Antibody Fv edits against a DUF4332 domain-containing protein

The starting design was an antibody Fv modelled with both chains against helices and loops of a DUF4332 domain-containing protein from Candidatus Woesearchaeota. All structures and outcomes here were computed, not measured.

Target sequence: MNILKINTLAEAEKAMKEIGVSTEGIEQMKKKAIHKVIKLKGLDIRAANILKQQILSIGGDLACSKKASMLKGNKTDAILMGTLKQYEQLIPKLEKQPYGLQKIKEKLKSILI

Starting design: VH: QVQLKQSDAELVKPGASVKISCKASGYTFDDNEMHWVKQKPEQGLDWIGYIDAEDGFTKYNEKFKDKVTLTADKSSSTASMHLNSLTSEDSAVYFCKRFDDNFDYWGQGTTLTVSS VL: DILMTQSHKFMSTSVGDRVSITCKASQDILFLVAWYQQKPGRSPKVLIYSASNRDTGVPDRFTGSGSGTDFTLTISNVQSEDLTDYFCQQDYFYPMTFGVGTKLELK

Modelled complex:
Amino acid sequence: MNILKINTLAEAEKAMKEIGVSTEGIEQMKKKAIHKVIKLKGLDIRAANILKQQILSIGGDLACSKKASMLKGNKTDAILMGTLKQYEQLIPKLEKQPYGLQKIKEKLKSILI
Amino acid sequence: QVQLKQSDAELVKPGASVKISCKASGYTFDDNEMHWVKQKPEQGLDWIGYIDAEDGFTKYNEKFKDKVTLTADKSSSTASMHLNSLTSEDSAVYFCKRFDDNFDYWGQGTTLTVSS
Amino acid sequence: DILMTQSHKFMSTSVGDRVSITCKASQDILFLVAWYQQKPGRSPKVLIYSASNRDTGVPDRFTGSGSGTDFTLTISNVQSEDLTDYFCQQDYFYPMTFGVGTKLELK
Repeated sequence: MNILKINTLAEAEKAMKEIGVSTEGIEQMKKKAIHKVIKLKGLDIRAANILKQQILSIGGDLACSKKASMLKGNKTDAILMGTLKQYEQLIPKLEKQPYGLQKIKEKLKSILI
Repeated sequence: QVQLKQSDAELVKPGASVKISCKASGYTFDDNEMHWVKQKPEQGLDWIGYIDAEDGFTKYNEKFKDKVTLTADKSSSTASMHLNSLTSEDSAVYFCKRFDDNFDYWGQGTTLTVSS
Repeated sequence: DILMTQSHKFMSTSVGDRVSITCKASQDILFLVAWYQQKPGRSPKVLIYSASNRDTGVPDRFTGSGSGTDFTLTISNVQSEDLTDYFCQQDYFYPMTFGVGTKLELK
């Protein structure tokens, strides 16, 4: 077995085409091949906790400070972890969420290109 | 000290339009969302929507999206709510409010009376 | 939309008593509830945010508790100035929605 270094959708598509995956299969799977670790700065504590709940429900995760997890302080930096498919699933869950999550939703959409 | 000063009470006729303003002081207007709330006597509170003063992004409660337009003017630190095609159902007290890191601030309220 | 239900429109109490006002959300909203006090002719004033965090300058006789769907505002040692209106608001989902309020009255 070989570990592949796949960082873009184009690289994922190419690798899948080379082994004969159907066009439909590629569209279903390519976003699962790309994992992105995203640093979020100055996130509202409430937004961080909402975002963690939502991404956990679909198999990703969010790291934040111990204080933020205990609802202490106002702001936190955070590390969001997931595949592009998980981020695609996250976007509709943020559709109605407050505390700056509308802007984070829009930034996630731009990453999915 | 954060202050939100709203425009004076309005008495208007049905079918008219009105603008309710909310002037902010004591904080950086551009960094905050301005939210609007409707309160009818003895009927509680309805959230109308918000405007982000930085980039003009708006979010509306679906109940109000055809009634209300929110704007913000950075140069005057003023958010405004425009109500169109007024009916007696629009008679209420309207509040602007903002979030700070730990708490909300509310304007004093603007009473709108729509009467023929 | 998330319905916020306050079970009592009116509650009677005496100065010095302990009273609890409840609010139920129609779905899980984590801890994203705020409690407001509103005196006649005045704008609402936040007492509690994020279910249990007291706003700056709010007396510690006001406490908030709960998570998920069931939330409580407790006023210990009720003072005469506390005999006014209280309502909850969820800030988990747009549109933000409010309870209809509970009026705290002298027994």

Numbering is sequential along each chain, and binder residues are labelled heavy or light. Light CDR-L1 lay against the target helix from Arg46 to Gln53 and reached target Leu71. Light CDR-L3 followed the target loop from Lys96 to Tyr99. Heavy Asp52, Glu54 and Asp55 formed salt bridges with target Lys103, while heavy CDR-H3 met target Asn74 and Lys75. Each trial was compared with the incumbent, the best design up to that point.

1. Heavy Glu54→Trp + light Tyr94→Lys, checked in silico, looked like a large downgrade and was discarded. Heavy Glu54 had paired with target Lys103, and light Tyr94 had lain along target Lys96, Gln97 and Pro98, bonded backbone to backbone with Lys96. The variant could not be placed reliably. Removing an acid, or replacing a ring with a positive charge near a lysine, could each have been responsible.

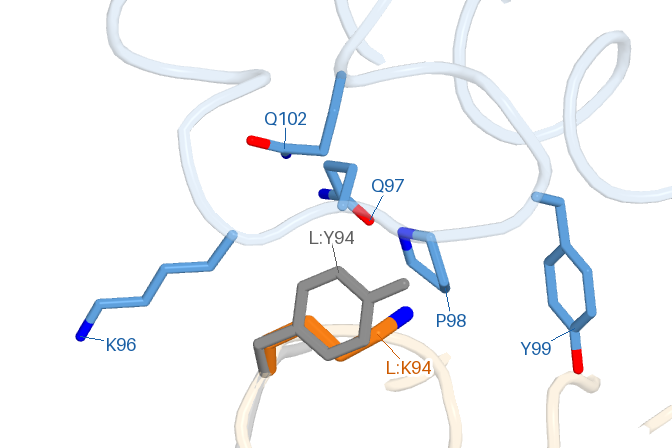
Light Tyr94→Lys, laid onto the starting pose near target Lys96 to Tyr99, with the old side chain gray, the new one orange and target residues blue. Throughout, dashed lines are the polar contacts of just the one model drawn; some don't hold up in repeat predictions, and the text doesn't count them.

2. After light Phe31→Arg, predicted binding moved upward, and the variant became the incumbent. The CDR-L1 phenylalanine had rested on target Asn49 and Leu71. Arginine kept the Leu71 contact and hydrogen-bonded to the backbone of target Met70, so its long stem and polar tip probably suited this site. Light Leu30 took over Asn49, and light Leu32 and Ser50 closed on Leu71, although light Tyr92 lost its packing on target Gln97.

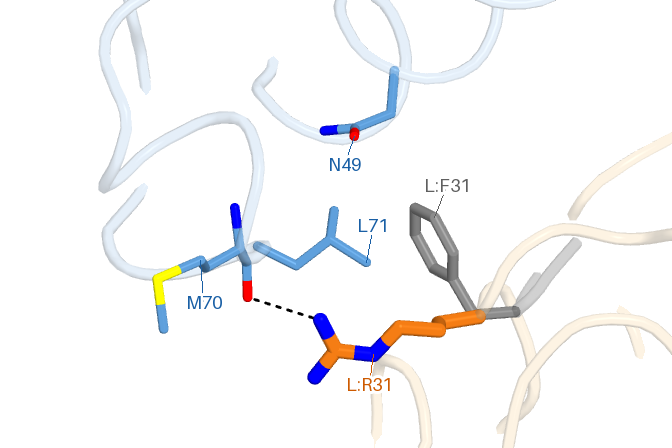
Light Phe31→Arg beside target Asn49, Met70 and Leu71.

3. Light Tyr92→Ser sharply reduced predicted binding and was rejected. This CDR-L3 tyrosine had packed against target Ile50 and Gln53 and hydrogen-bonded to Gln53 and Gln54. With serine, the model found no dependable pose. Serine retains a hydroxyl, but presumably lacked the reach and surface to engage the helix.

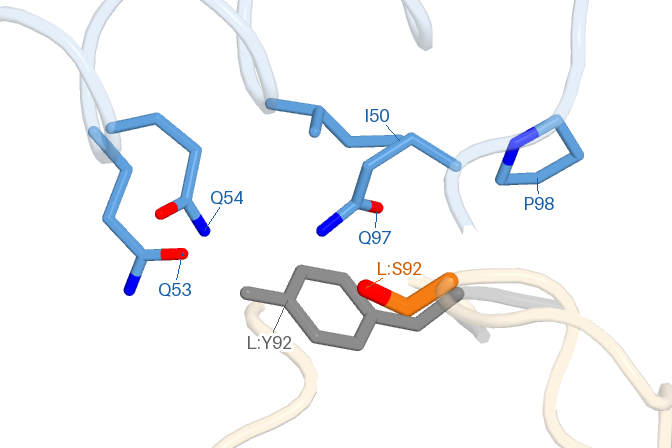
Light Tyr92→Ser near target Ile50, Gln53 and Gln54.

4. Light Asp91→Gly looked like an upgrade in silico and was carried forward. The CDR-L3 aspartate had touched and hydrogen-bonded to target Tyr99. Glycine bonded to the same residue through its backbone. The side chain was apparently dispensable, and removing it may have avoided the cost of partly burying a charge.

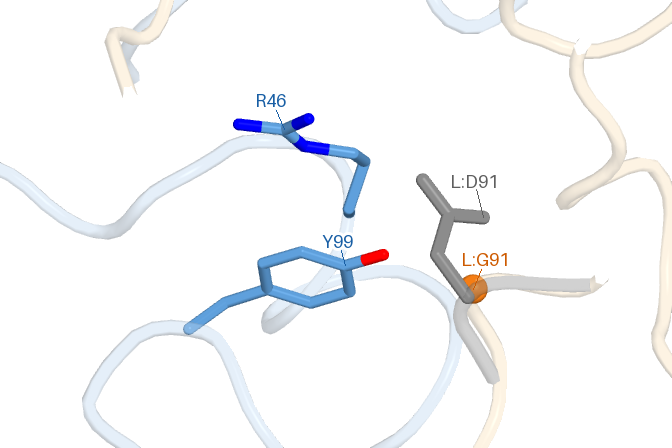
Light Asp91→Gly near target Arg46 and Tyr99.

5. With heavy Asp101→Gln + light Met96→Phe, modelled binding rose, and both edits entered the incumbent. Heavy Asp101 had touched target Asn74 and formed a salt bridge with Lys75, but sat close to the like charge of target Asp44. Neutral glutamine packed on target Ile45 and Arg46 instead. Light Phe96 extended methionine's contact with target Pro98 to Tyr99. Relief of repulsion and broader aromatic packing were both plausible causes, and the trial did not separate them.

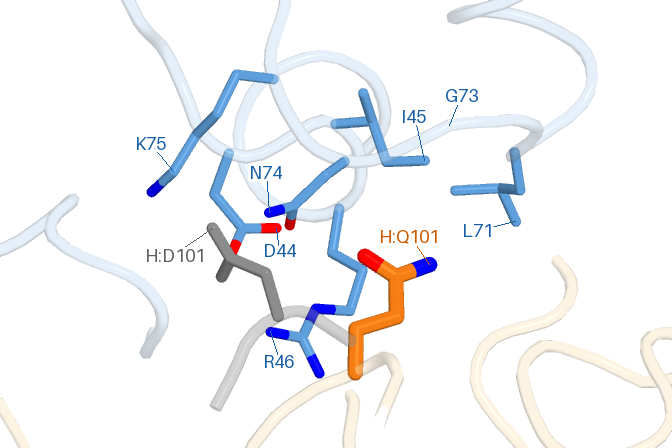
Heavy Asp101→Gln among target Asp44, Ile45, Arg46, Asn74 and Lys75.

6. Light Asn53→Ser did not appreciably alter predicted binding, so the incumbent stayed. The CDR-L2 asparagine had hydrogen-bonded to target Lys72 and the Leu71 backbone. Serine made no lasting contact, and heavy Gln101 lost its packing on target Arg46. The lost bonds seemed to contribute little, perhaps because water could replace them.

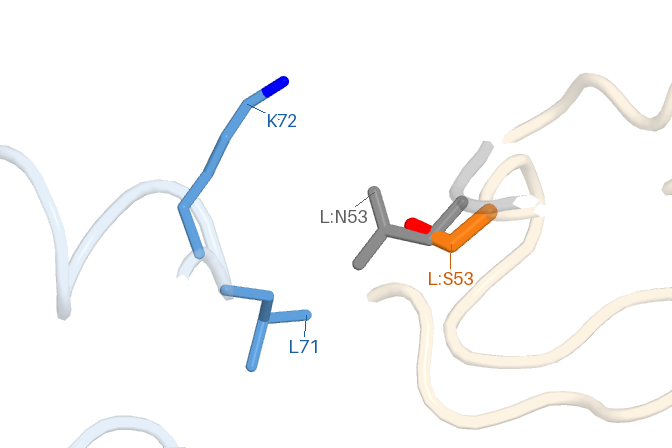
Light Asn53→Ser beside target Leu71 and Lys72.

7. Light Asp28→Asn + light Leu32→Phe was computed to be a large downgrade and was dropped. Light Asn28 did not keep aspartate's hydrogen bond to target Gln53. Light Phe32 still touched target Arg46 and Ile50, but exchanged Leu71 for Tyr99. Light Leu30 also came away from target Asn49 and Ile50, and light Arg31 lost its bond to the Met70 backbone. The larger ring may have displaced CDR-L1, although it was not tested alone.

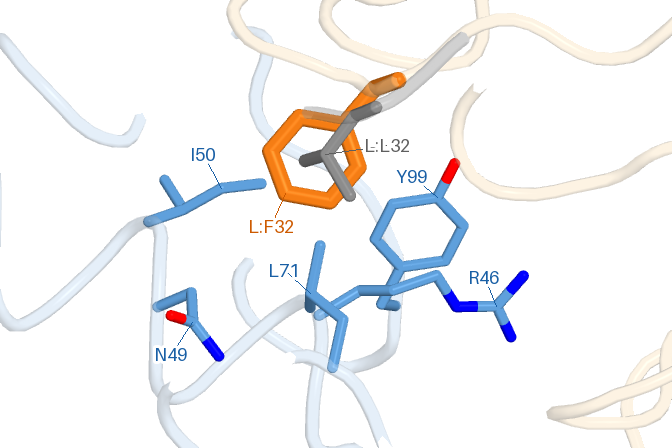
Light Leu32→Phe among target Arg46, Ile50, Leu71 and Tyr99.

8. After light Phe96→Tyr, predicted binding moved neither up nor down, and phenylalanine was retained. Tyrosine stayed on target Pro98 but lost target Tyr99, as did heavy Phe99. The added hydroxyl found no partner on the target. An aromatic ring against the proline appeared sufficient here.

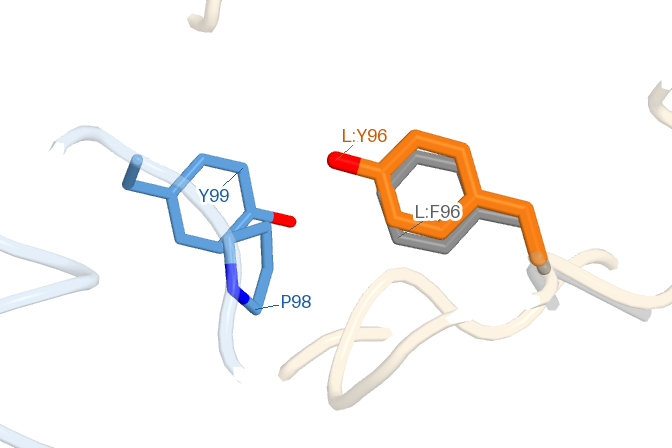
Light Phe96→Tyr beside target Pro98 and Tyr99.

9. Heavy Phe99→Glu + heavy Asn102→Asp boosted predicted binding and gave a new incumbent. In CDR-H3, heavy Glu99 traded the ring's packing on target Tyr99 for a salt bridge with target Arg46. Heavy position 102 only grazed target Asn74 before and after, while heavy Gln101 gained a hydrogen bond to the target Gly73 backbone. The new charge pair was a likely contributor, but its share was not isolated.

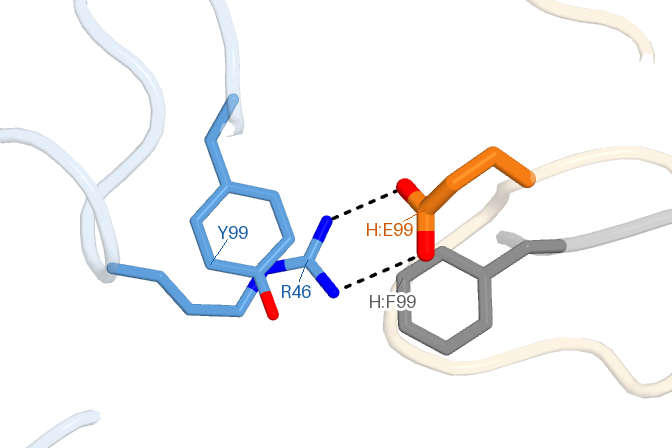
Heavy Phe99→Glu near target Arg46 and Tyr99.

10. Heavy Phe57→Asn + heavy Gln101→Trp looked like a downgrade in the model and was not kept. Heavy Asn57 lost the CDR-H2 ring's packing on target Gln102. Heavy Trp101 touched only target Asn74, giving up glutamine's contacts with Ile45, Arg46 and the Gly73 backbone. Tryptophan may have been too bulky for that spot, though either edit could have caused the decline.

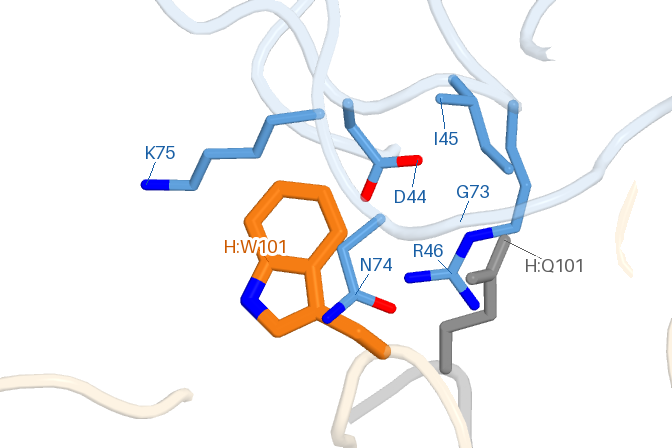
Heavy Gln101→Trp near target Ile45, Arg46, Gly73 and Asn74.

11. Following heavy Asn32→Tyr + light Phe93→Met, computed binding went up, and both were adopted. Heavy position 32, in CDR-H1, had no persistent target contact with either side chain. Light Met93 kept phenylalanine's packing on target Lys96 but lost Gln97. The contacts did not explain the gain.

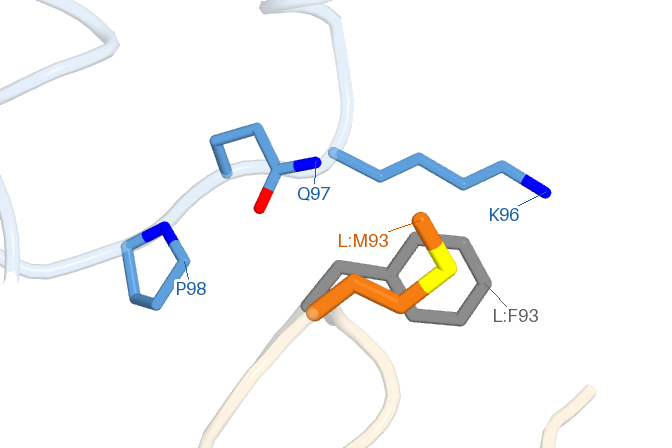
Light Phe93→Met beside target Lys96, Gln97 and Pro98.

12. Heavy Asp55→Ser + light Tyr94→Trp left predicted binding about the same, and the incumbent stood. Light Trp94 preserved tyrosine's backbone bond and packing along target Lys96 to Pro98, and also reached Gln102. The salt bridges from heavy positions 55 and 52 to target Lys103 disappeared, as did the bond from heavy Lys59 to the target Glu95 backbone. Extra packing may have offset these losses, or neither change may have mattered much.

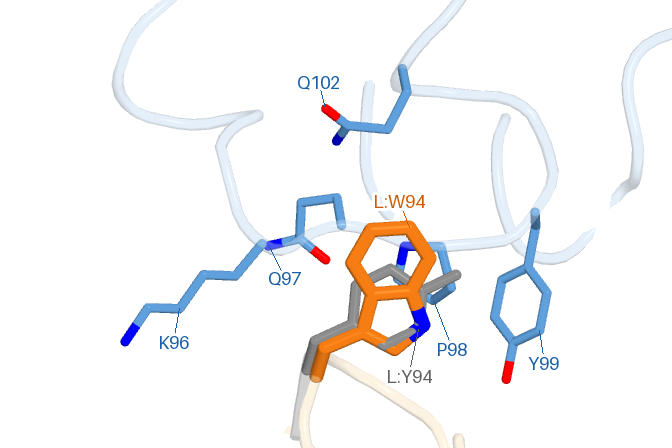
Light Tyr94→Trp along target Lys96 to Tyr99 and Gln102.

13. Heavy Glu99→Val + light Ser50→Lys came out as a predicted downgrade and was set aside. Heavy Val99 lost the salt bridge to target Arg46. Light Lys50, in CDR-L2, kept serine's contact with target Leu71, bonded to the Leu71 and Gly73 backbones, and packed on Arg46. Heavy Gln101 shifted from target Ile45 toward Asn74, and heavy Asp52 and Lys59 lost their partners. Despite the new bonds, leaving Arg46 with a positive neighbor instead of an acid was probably unfavorable.

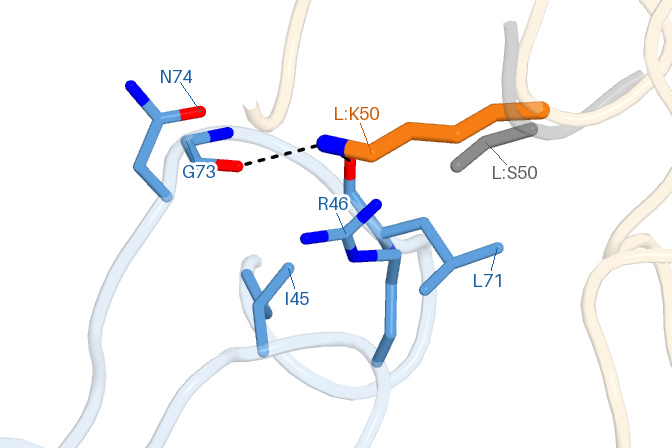
Light Ser50→Lys near target Arg46, Leu71 and Gly73.

14. With light Asp28→Gly, modelled binding held level, so aspartate remained. Glycine lost the hydrogen bond to target Gln53, which therefore seemed to matter little. That pointed to light Leu32→Phe as the likelier problem in trial 7, although asparagine and glycine need not behave alike.

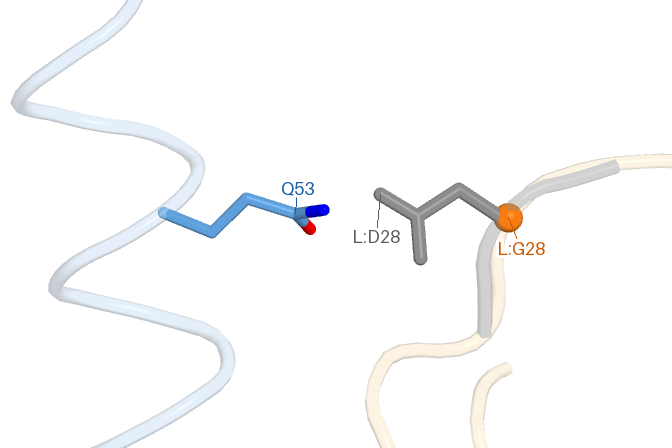
Light Asp28→Gly beside target Gln53.

15. Light Tyr92→Arg + light Phe96→Val reduced predicted binding and was rejected. Light Arg92 still touched target Ile50 and bonded to Gln53, but it lost the packing on Gln53 and bonded to Gln97 instead of Gln54. Light Val96 reached neither target Pro98 nor Tyr99. The loss of flat aromatic surface at either position could have accounted for the result.

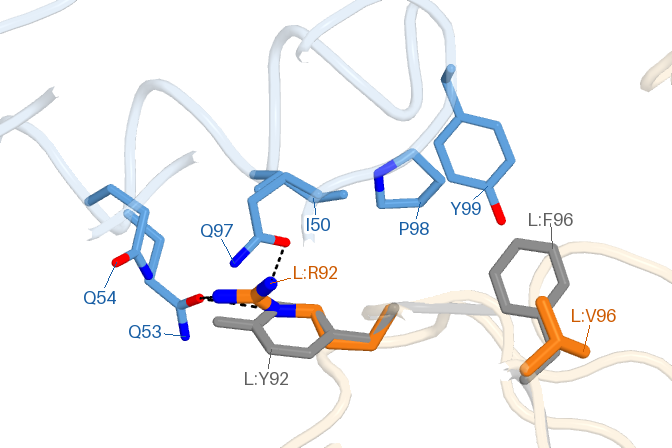
Light Tyr92→Arg + light Phe96→Val near target Ile50, Gln53, Gln54 and Gln97 to Tyr99.

16. After heavy Lys59→Asn + light Arg31→Ile, predicted binding moved downward, and the incumbent was kept. Heavy Asn59 lost the CDR-H2 bond to the target Glu95 backbone and merely brushed Gln102. Light Arg31 had by then been packing on target Met70 and Leu71, whereas isoleucine reached only Leu71. Light Leu32, Ser50 and Asn53 all lost their hold on Leu71. Arginine may have helped seat this patch, consistent with trial 2, but the heavy edit could also have contributed.

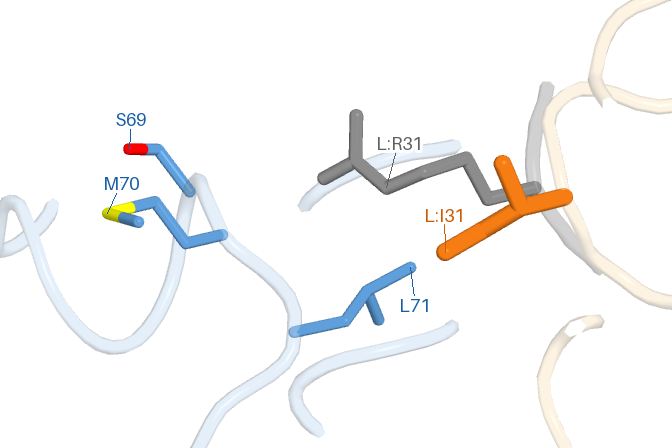
Light Arg31→Ile beside target Ser69, Met70 and Leu71.

The best design was the incumbent established in trial 11. It carried heavy Asn32→Tyr + Phe99→Glu + Asp101→Gln + Asn102→Asp and light Phe31→Arg + Asp91→Gly + Phe93→Met + Met96→Phe. It had a confidently modelled interface and was predicted to bind far better than the starting design.

Final design: VH: QVQLKQSDAELVKPGASVKISCKASGYTFDDYEMHWVKQKPEQGLDWIGYIDAEDGFTKYNEKFKDKVTLTADKSSSTASMHLNSLTSEDSAVYFCKREDQDFDYWGQGTTLTVSS VL: DILMTQSHKFMSTSVGDRVSITCKASQDILRLVAWYQQKPGRSPKVLIYSASNRDTGVPDRFTGSGSGTDFTLTISNVQSEDLTDYFCQQGYMYPFTFGVGTKLELK

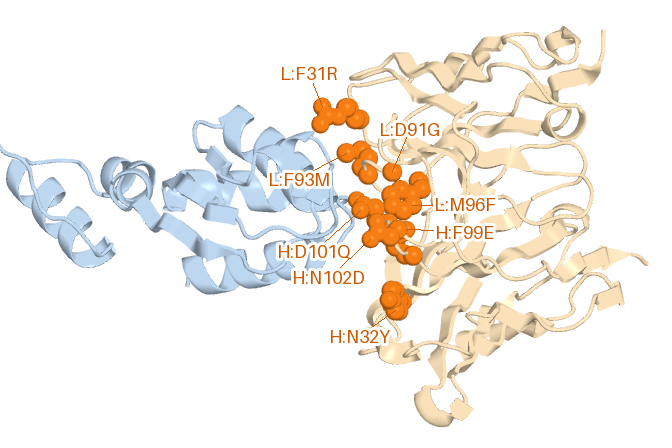
The final complex, with the target pale blue, the binder pale orange and the side chains that differ from the start shown as orange spheres.

Overall, the predictions favored a light chain spanning the target's Ile50 helix, Leu71 and the Lys96 to Tyr99 loop. Single edits supported tyrosine at light 92 against target Ile50, Gln53 and Gln54, arginine at light 31 beside Met70 and Leu71, and glycine at light 91 by Tyr99. Paired edits suggested leucine at light 32, aromatic rings at light 94 and 96 around target Pro98, an acid at heavy 99 facing target Arg46, and neutral glutamine at heavy 101 near target Asp44. Light 28 and 53 tolerated the loss of their hydrogen bonds, and the value of the acids around target Lys103 remained uncertain. The predictions argued most clearly against shrinking light Tyr92 to serine. More tentatively, they disfavored extra bulk at light 32 or heavy 101, loss of the rings at light 94 or 96, and a positive charge in place of an acid near target Arg46.